Fitting a nanobody to a plant nucleoside diphosphate kinase

The site on this nucleoside diphosphate kinase 1, from a flowering plant, poses a problem of mixed chemistry. Its strands and helices present oily side chains among charged ones, so a binder must cover nonpolar surface without leaving polar groups short of partners. All structures and outcomes here come from computational prediction and may differ from real binding.

The target sequence is MEQTFIMIKPDGVQRGLVGDLISRFEKRGFFLRGLKLITVERSFAEKHYEDLSAKPFFAGLVEYIISGPVVAMVWEGKNIVSTGRKMIGATNPSNAEPGTIRADFAIEVGR

The starting nanobody is QVQLQESGGGLVQAGGSLRLSCAASGSISNFLAVGWYRQAPGKEREFVAGILVTDVTKYADSVKGRFTISRDNAKNTVYLQMNSLKPEDTAVYYCAVAGLLKGYGYSLSNLPPDYWGQGTQVTVSS

Numbering is sequential along each chain and follows no antibody scheme. Every substitution is in the nanobody, and each step modifies the parent sequence, the best design so far.

In the CDR1 loop, S29 grazes target I38 and F31 rests on target F44. Is predicted binding preserved, improved or reduced following S29D and F31L? It is improved, and both substitutions carry forward. D29 forms a salt bridge with target K36, while L31 still covers F44. The charge pairing is a plausible cause, though neither change is tested alone.

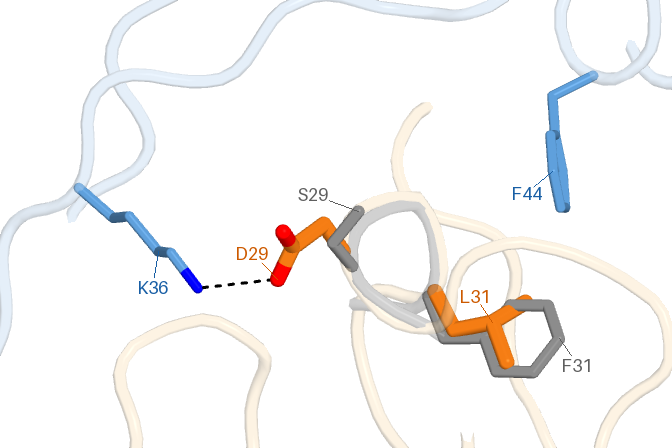
S29D and F31L beside target K36 and F44, with old side chains gray, new ones orange and target residues blue. The close-ups each come from a single predicted structure, whose polar contacts are dashed; a bond that most other predictions lack is treated as absent in the text.

L32 touches target F5, while L101 in CDR3 fills a pocket of target M7, V40, A45, H48 and I65. Is the L32R, L101V variant expected to outperform its parent? No, it falls far short, and the model cannot place it reliably. A charge against an aromatic ring and a shorter pocket residue could each be costly.

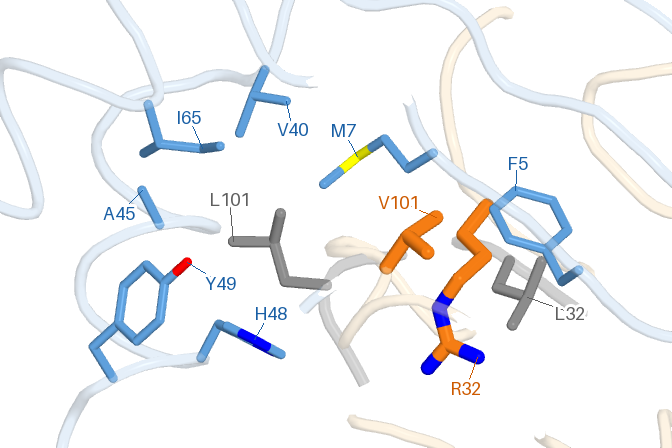
L101V and L32R near target F5, M7, V40 and H48.

T54 in CDR2 meets target G34, L35, A72 and V74, and L100 in CDR3 meets target F5, M7 and I38. True or false: T54S with L100F would favor binding in the model. False; the pair disfavors it. S54 reaches only target R33 and V74, F100 trades M7 for target K36 and A72, and nanobody V53 and V56 lose contacts. A missing methyl and a bulkier ring may loosen the fit along the strands.

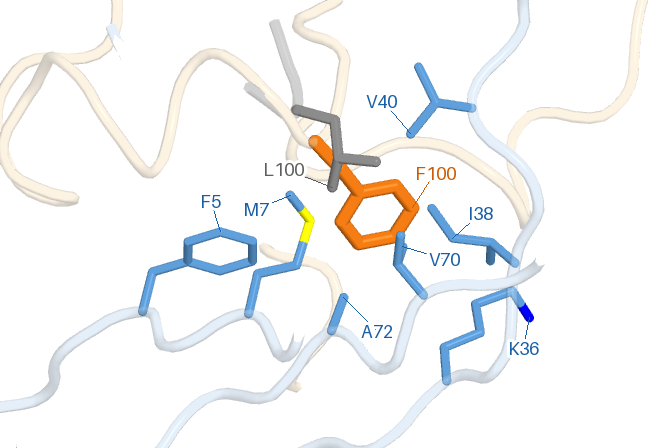
L100F among target F5, M7, K36, I38 and A72.

N30 hydrogen-bonds to the backbone of target T39 and E41, and L101 still fills its pocket. What happens to predicted binding following N30S and L101V? It is reduced, and no trustworthy pose emerges. Serine may be too short for those bonds, and valine too short for the pocket in this parent.

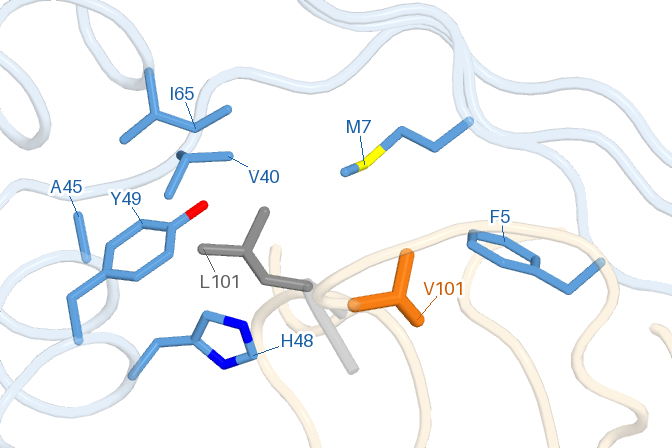
L101V near target M7, V40, H48 and I65.

S27 in CDR1 brushes target E41 and F44. L108 in CDR3 lies against target Q3, T4 and V74, pairing its backbone with Q3. Does the S27E, L108F variant beat its parent in the prediction? No, it underperforms. E27 hydrogen-bonds to target S43, but F108 touches only target F5, and nanobody D29 loses its salt bridge and nears target E41. The lost pairing and the repulsion probably outweigh the new bond.

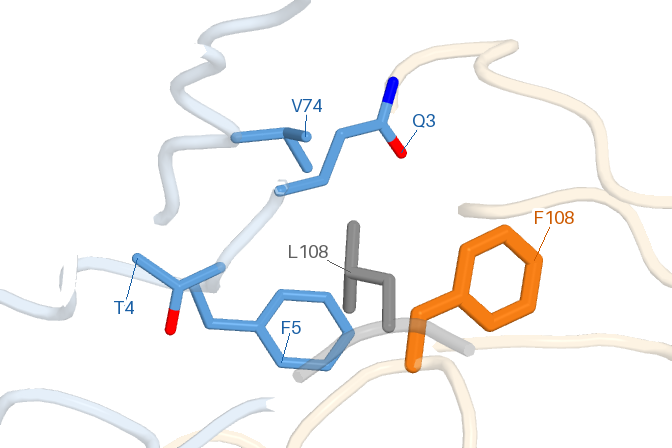
L108F beside target Q3, T4, F5 and V74.

In CDR3, K102 leans on target H48, and G105 only skims target T4, F5 and V81. True or false: K102R with G105M is expected to favor binding. True, and both join the parent sequence. R102 forms a salt bridge with target D51 and hydrogen bonds with target K9 and H48. M105 nestles among target T4, I6, V81, G84 and R85, and nanobody Y104 pairs its backbone with target M7. Filling empty space and pairing a charge may both contribute.

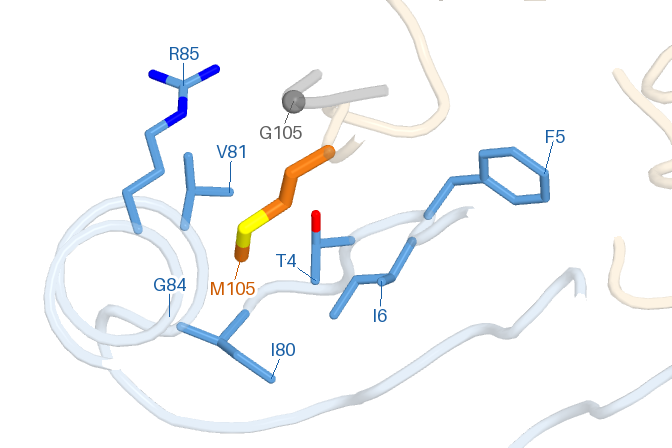
G105M among target T4, I6, V81, G84 and R85.

The modelled loop has now shifted: L100 occupies the pocket of target M7, V40, A45, H48, Y49 and I65, while L101 touches target F5 and M7. Is computed binding preserved, improved or reduced following L100H and L101V? It is improved, and both are kept. H100 stays in the pocket and hydrogen-bonds to Y49, while V101 touches M7 and bonds through its backbone to target K9. Histidine seems to suit the pocket's polar rim. Valine, present in earlier losing variants, may be acceptable now that position 101 no longer fills the pocket.

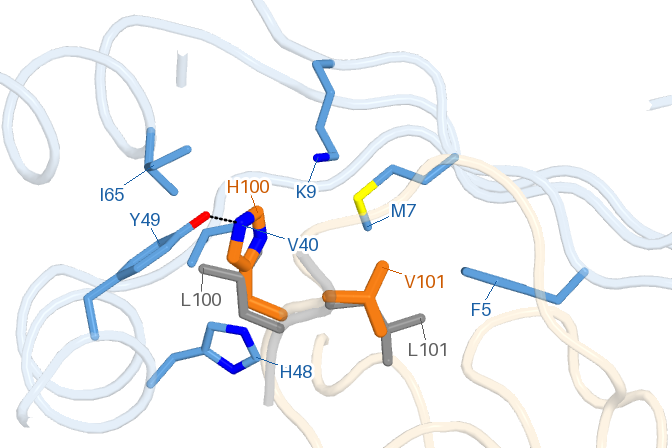
L100H and L101V near target M7, K9, H48 and Y49.

In CDR3, V97 touches target F44 and L111 touches target F5. Is it correct to expect the V97I, L111E variant to outperform its parent? Incorrect; it does much worse, with no dependable pose. Burying a carboxylate against F5 is the likelier problem, although isoleucine could also crowd the loop's base.

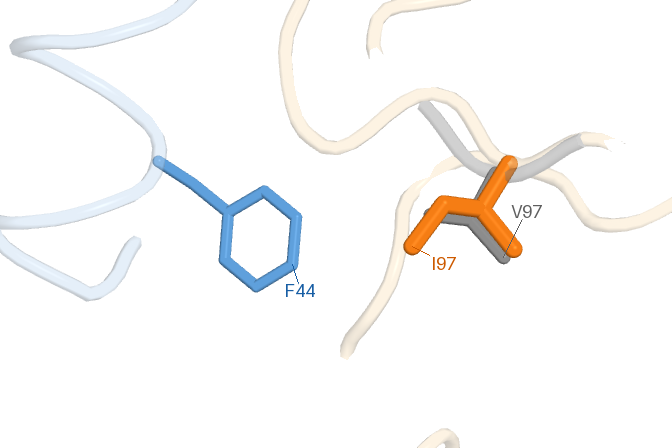
V97I beside target F44.

L32 covers target F5, M7 and I38. Y106 in CDR3 rests on F5 and bonds through its backbone to target T4 and F5. True or false: L32F with Y106D would favor predicted binding. False; the pair strongly disfavors it. F32 keeps the same neighbors, but D106 retains only the backbone bonds, and nanobody H100 and V101 lose target K9. Removing a ring from F5, or wedging a larger one nearby, may displace CDR3.

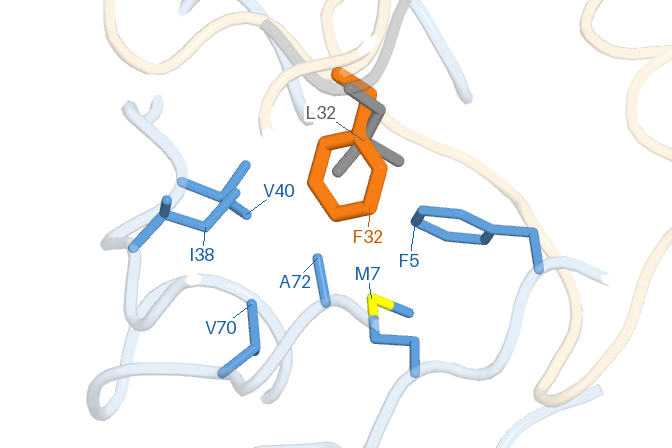
L32F among target F5, M7 and I38.

N30 now touches target I38, and M105 fills the hollow beside target I6 and V81. How does modelled binding respond to N30S and M105G? It is sharply reduced. S30 hydrogen-bonds to target E41 and G105 makes backbone bonds to target T4 and F5, but the hollow empties and nanobody Y104 loses its pairing with target M7. Backbone bonds apparently cannot replace the buried side chain, though N30S may share the blame.

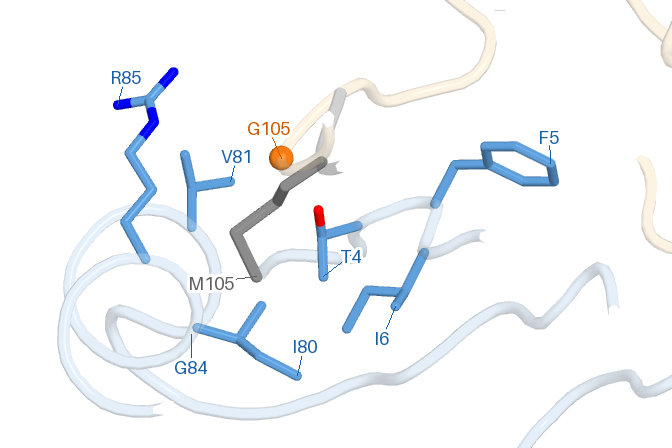
M105G near target T4, I6, V81 and R85.

G103 in CDR3 lies just within reach of target K9, and Y106 rests on target F5. Should the G103F, Y106L variant outperform its parent in the model? No, it underperforms badly. F103 finds no lasting partner, L106 keeps its backbone bonds but loses side-chain contact with F5, and nanobody H100 and V101 lose K9. The loop may need glycine's flexibility, tyrosine's ring, or both.

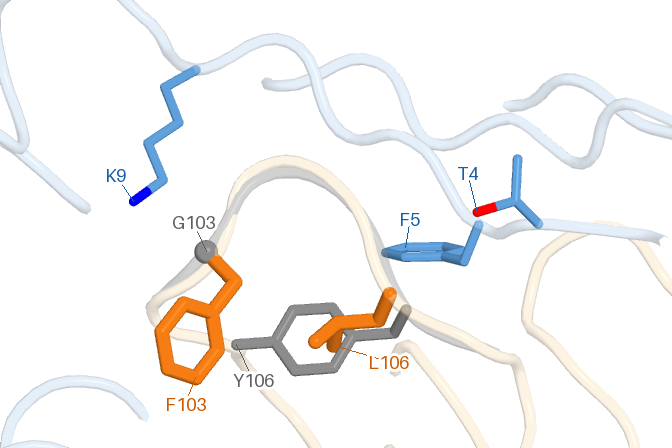
Y106L and G103F near target T4, F5 and K9.

V56 in CDR2 contacts target R33 and V74, while G103 skirts target K9. True or false: V56A with G103A is predicted to favor binding. False; it is far less favorable. A56 loses R33, and A103 still hardly reaches K9. So small a contact change does not explain so large a drop, though the loop might require a backbone shape that favors glycine.

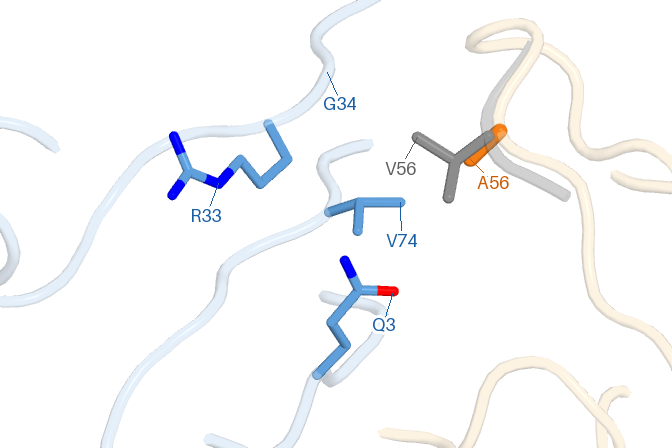
V56A beside target R33 and V74.

L31 sits on target F44, and L32 on target F5, M7 and I38. Is expected binding preserved, improved or reduced following L31F and L32F? It is greatly reduced. Both rings keep their partners, yet nanobody V97 loses F44, and H100 and V101 lose target K9. The same losses accompanied L32F before, suggesting that bulk here disturbs CDR3.

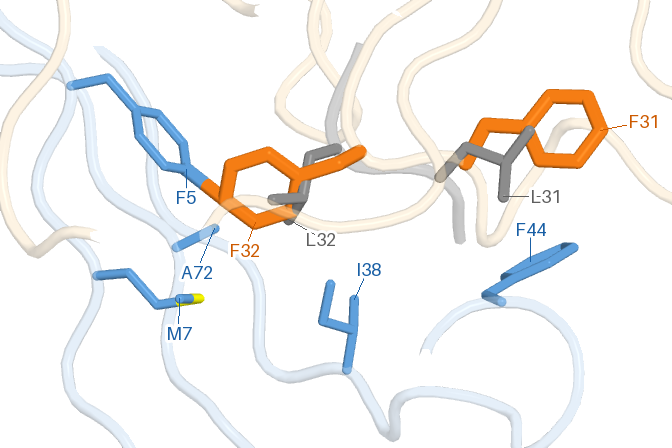
L32F and L31F near target F5, M7, I38 and F44.

V101 touches target M7 and bonds to target K9, while Y115 at the end of CDR3 lies against target F44 and K47. Is the V101M, Y115E variant predicted to outperform its parent? No, it is much poorer. The pose shifts, M101 reaches F44 and target H48 but loses the K9 bond, and E115 holds no steady contact. A possible charge pair with K47 seems a poor substitute for a ring, and the longer methionine may help drive the shift.

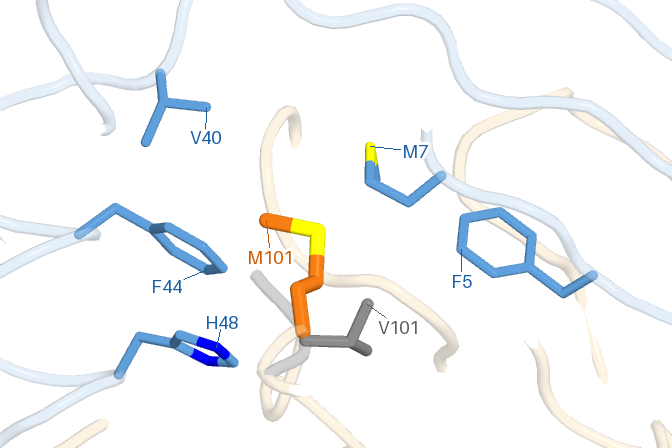
V101M near target M7, F44 and H48.

D114 touches target F44 and hydrogen-bonds to target H48, next to Y115 on target F44 and K47. True or false: D114G with Y115F would favor computed binding. False; they disfavor it heavily. F115 keeps tyrosine's contacts, whereas G114 only grazes K47 and nanobody V97 loses F44. This points toward the missing aspartate, without isolating it.

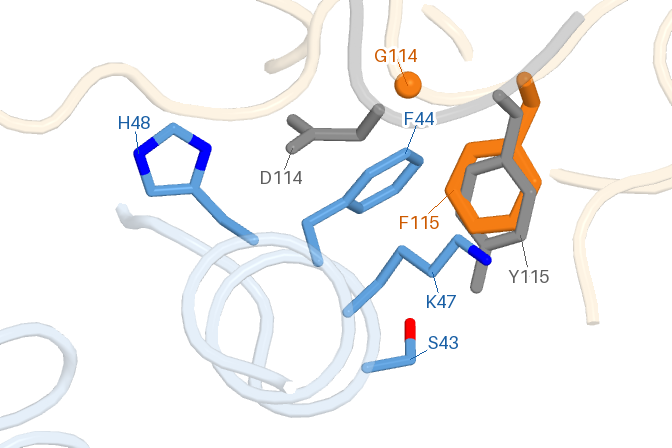
Y115F and D114G near target F44, K47 and H48.

Y104 touches target K9 and pairs its backbone with target M7, while M105 fills its hollow. What becomes of predicted binding following Y104W and M105Y? It is reduced. W104 keeps those interactions and adds target I8, G12 and I88. Y105 touches target I6, R85 and I88 but misses T4, V81 and G84. The rigid ring probably fits the hollow less well than flexible methionine.

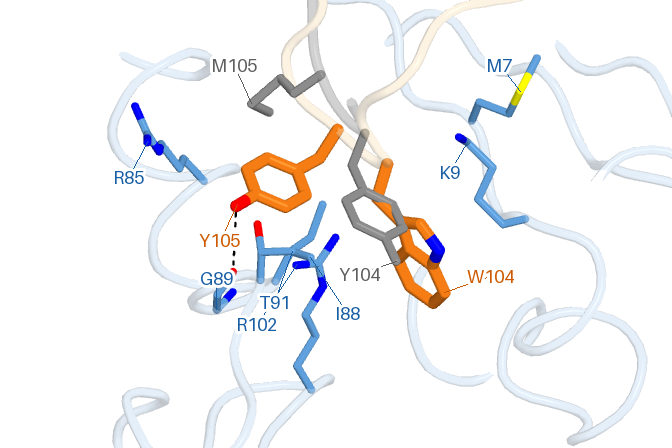
Y104W and M105Y near target M7, K9, R85 and I88.

V53 in CDR2 rests against target K36, and D114 hydrogen-bonds to target H48. Does the model expect the V53L, D114N variant to outperform its parent? No, it ranks far lower, and its placement is uncertain. There are no reliable contacts to explain this, though both variants that remove the charge at 114 fare very poorly.

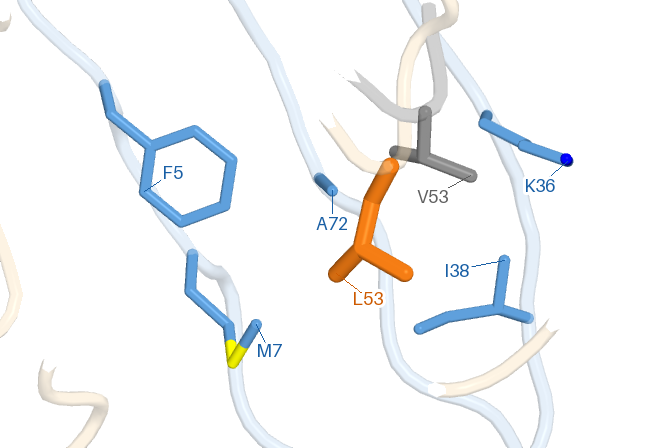
V53L near target F5, K36 and I38.

V101 touches target M7 and bonds to target K9, and M105 lies beside target I6 and V81. True or false: V101G with M105G would favor modelled binding. False; the loss is large. G101 makes only glancing contacts, G105 retains just a backbone bond to target F5, and nanobody L32 loses M7 and target I38. Two glycines probably leave cavities and a slacker loop.

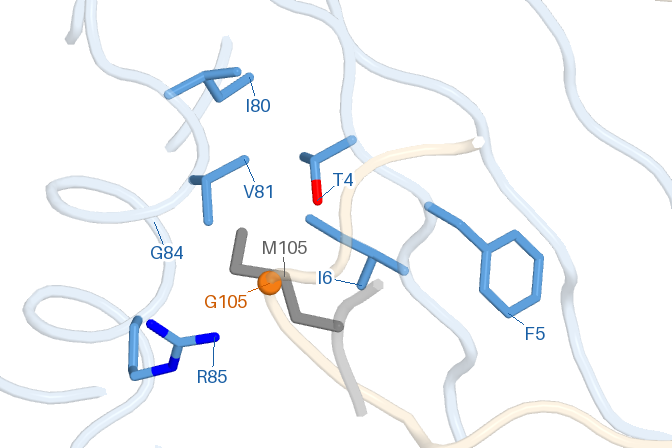
M105G near target T4, F5, I6 and V81.

The best design carries S29D, F31L, L100H, L101V, K102R and G105M. It is predicted to bind far better than the start, with a confidently modelled interface, although the early D29 salt bridge is no longer evident.

Its sequence is QVQLQESGGGLVQAGGSLRLSCAASGSIDNLLAVGWYRQAPGKEREFVAGILVTDVTKYADSVKGRFTISRDNAKNTVYLQMNSLKPEDTAVYYCAVAGHVRGYMYSLSNLPPDYWGQGTQVTVSS

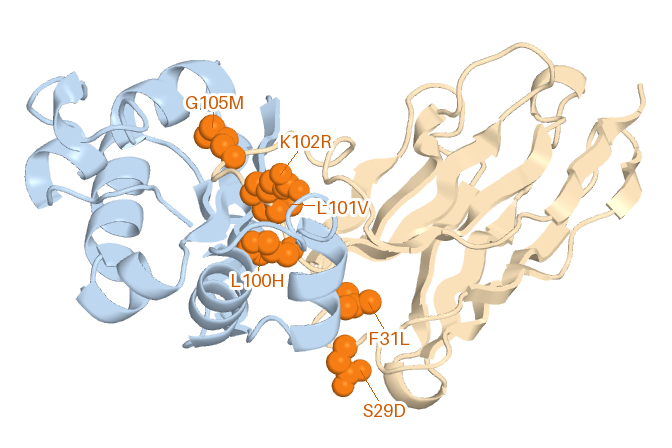
The whole final complex, with the target pale blue, the nanobody pale orange and side chains that differ from the start as orange spheres.

The predictions favor a binder whose CDR3 runs along the target's T4 to K9 stretch, bonding to it through the backbone. They favor a flexible nonpolar side chain such as methionine at 105, in the hollow by target I6 and V81. Histidine suits 100, by target H48 and Y49, with valine beside it at 101 and arginine at 102 reaching target D51. Target F5 is best covered by leucines at 32, 108 and 111 and tyrosine at 106, while aspartate at 114 and a ring at 115 suit the helix bearing target F44, K47 and H48.

The predictions weigh against charges facing F5, larger rings at 32 or 108, emptying the hollow at 105, trimming CDR2, and replacing G103 or D114. Because substitutions come in pairs, each preference for a single position remains an inference.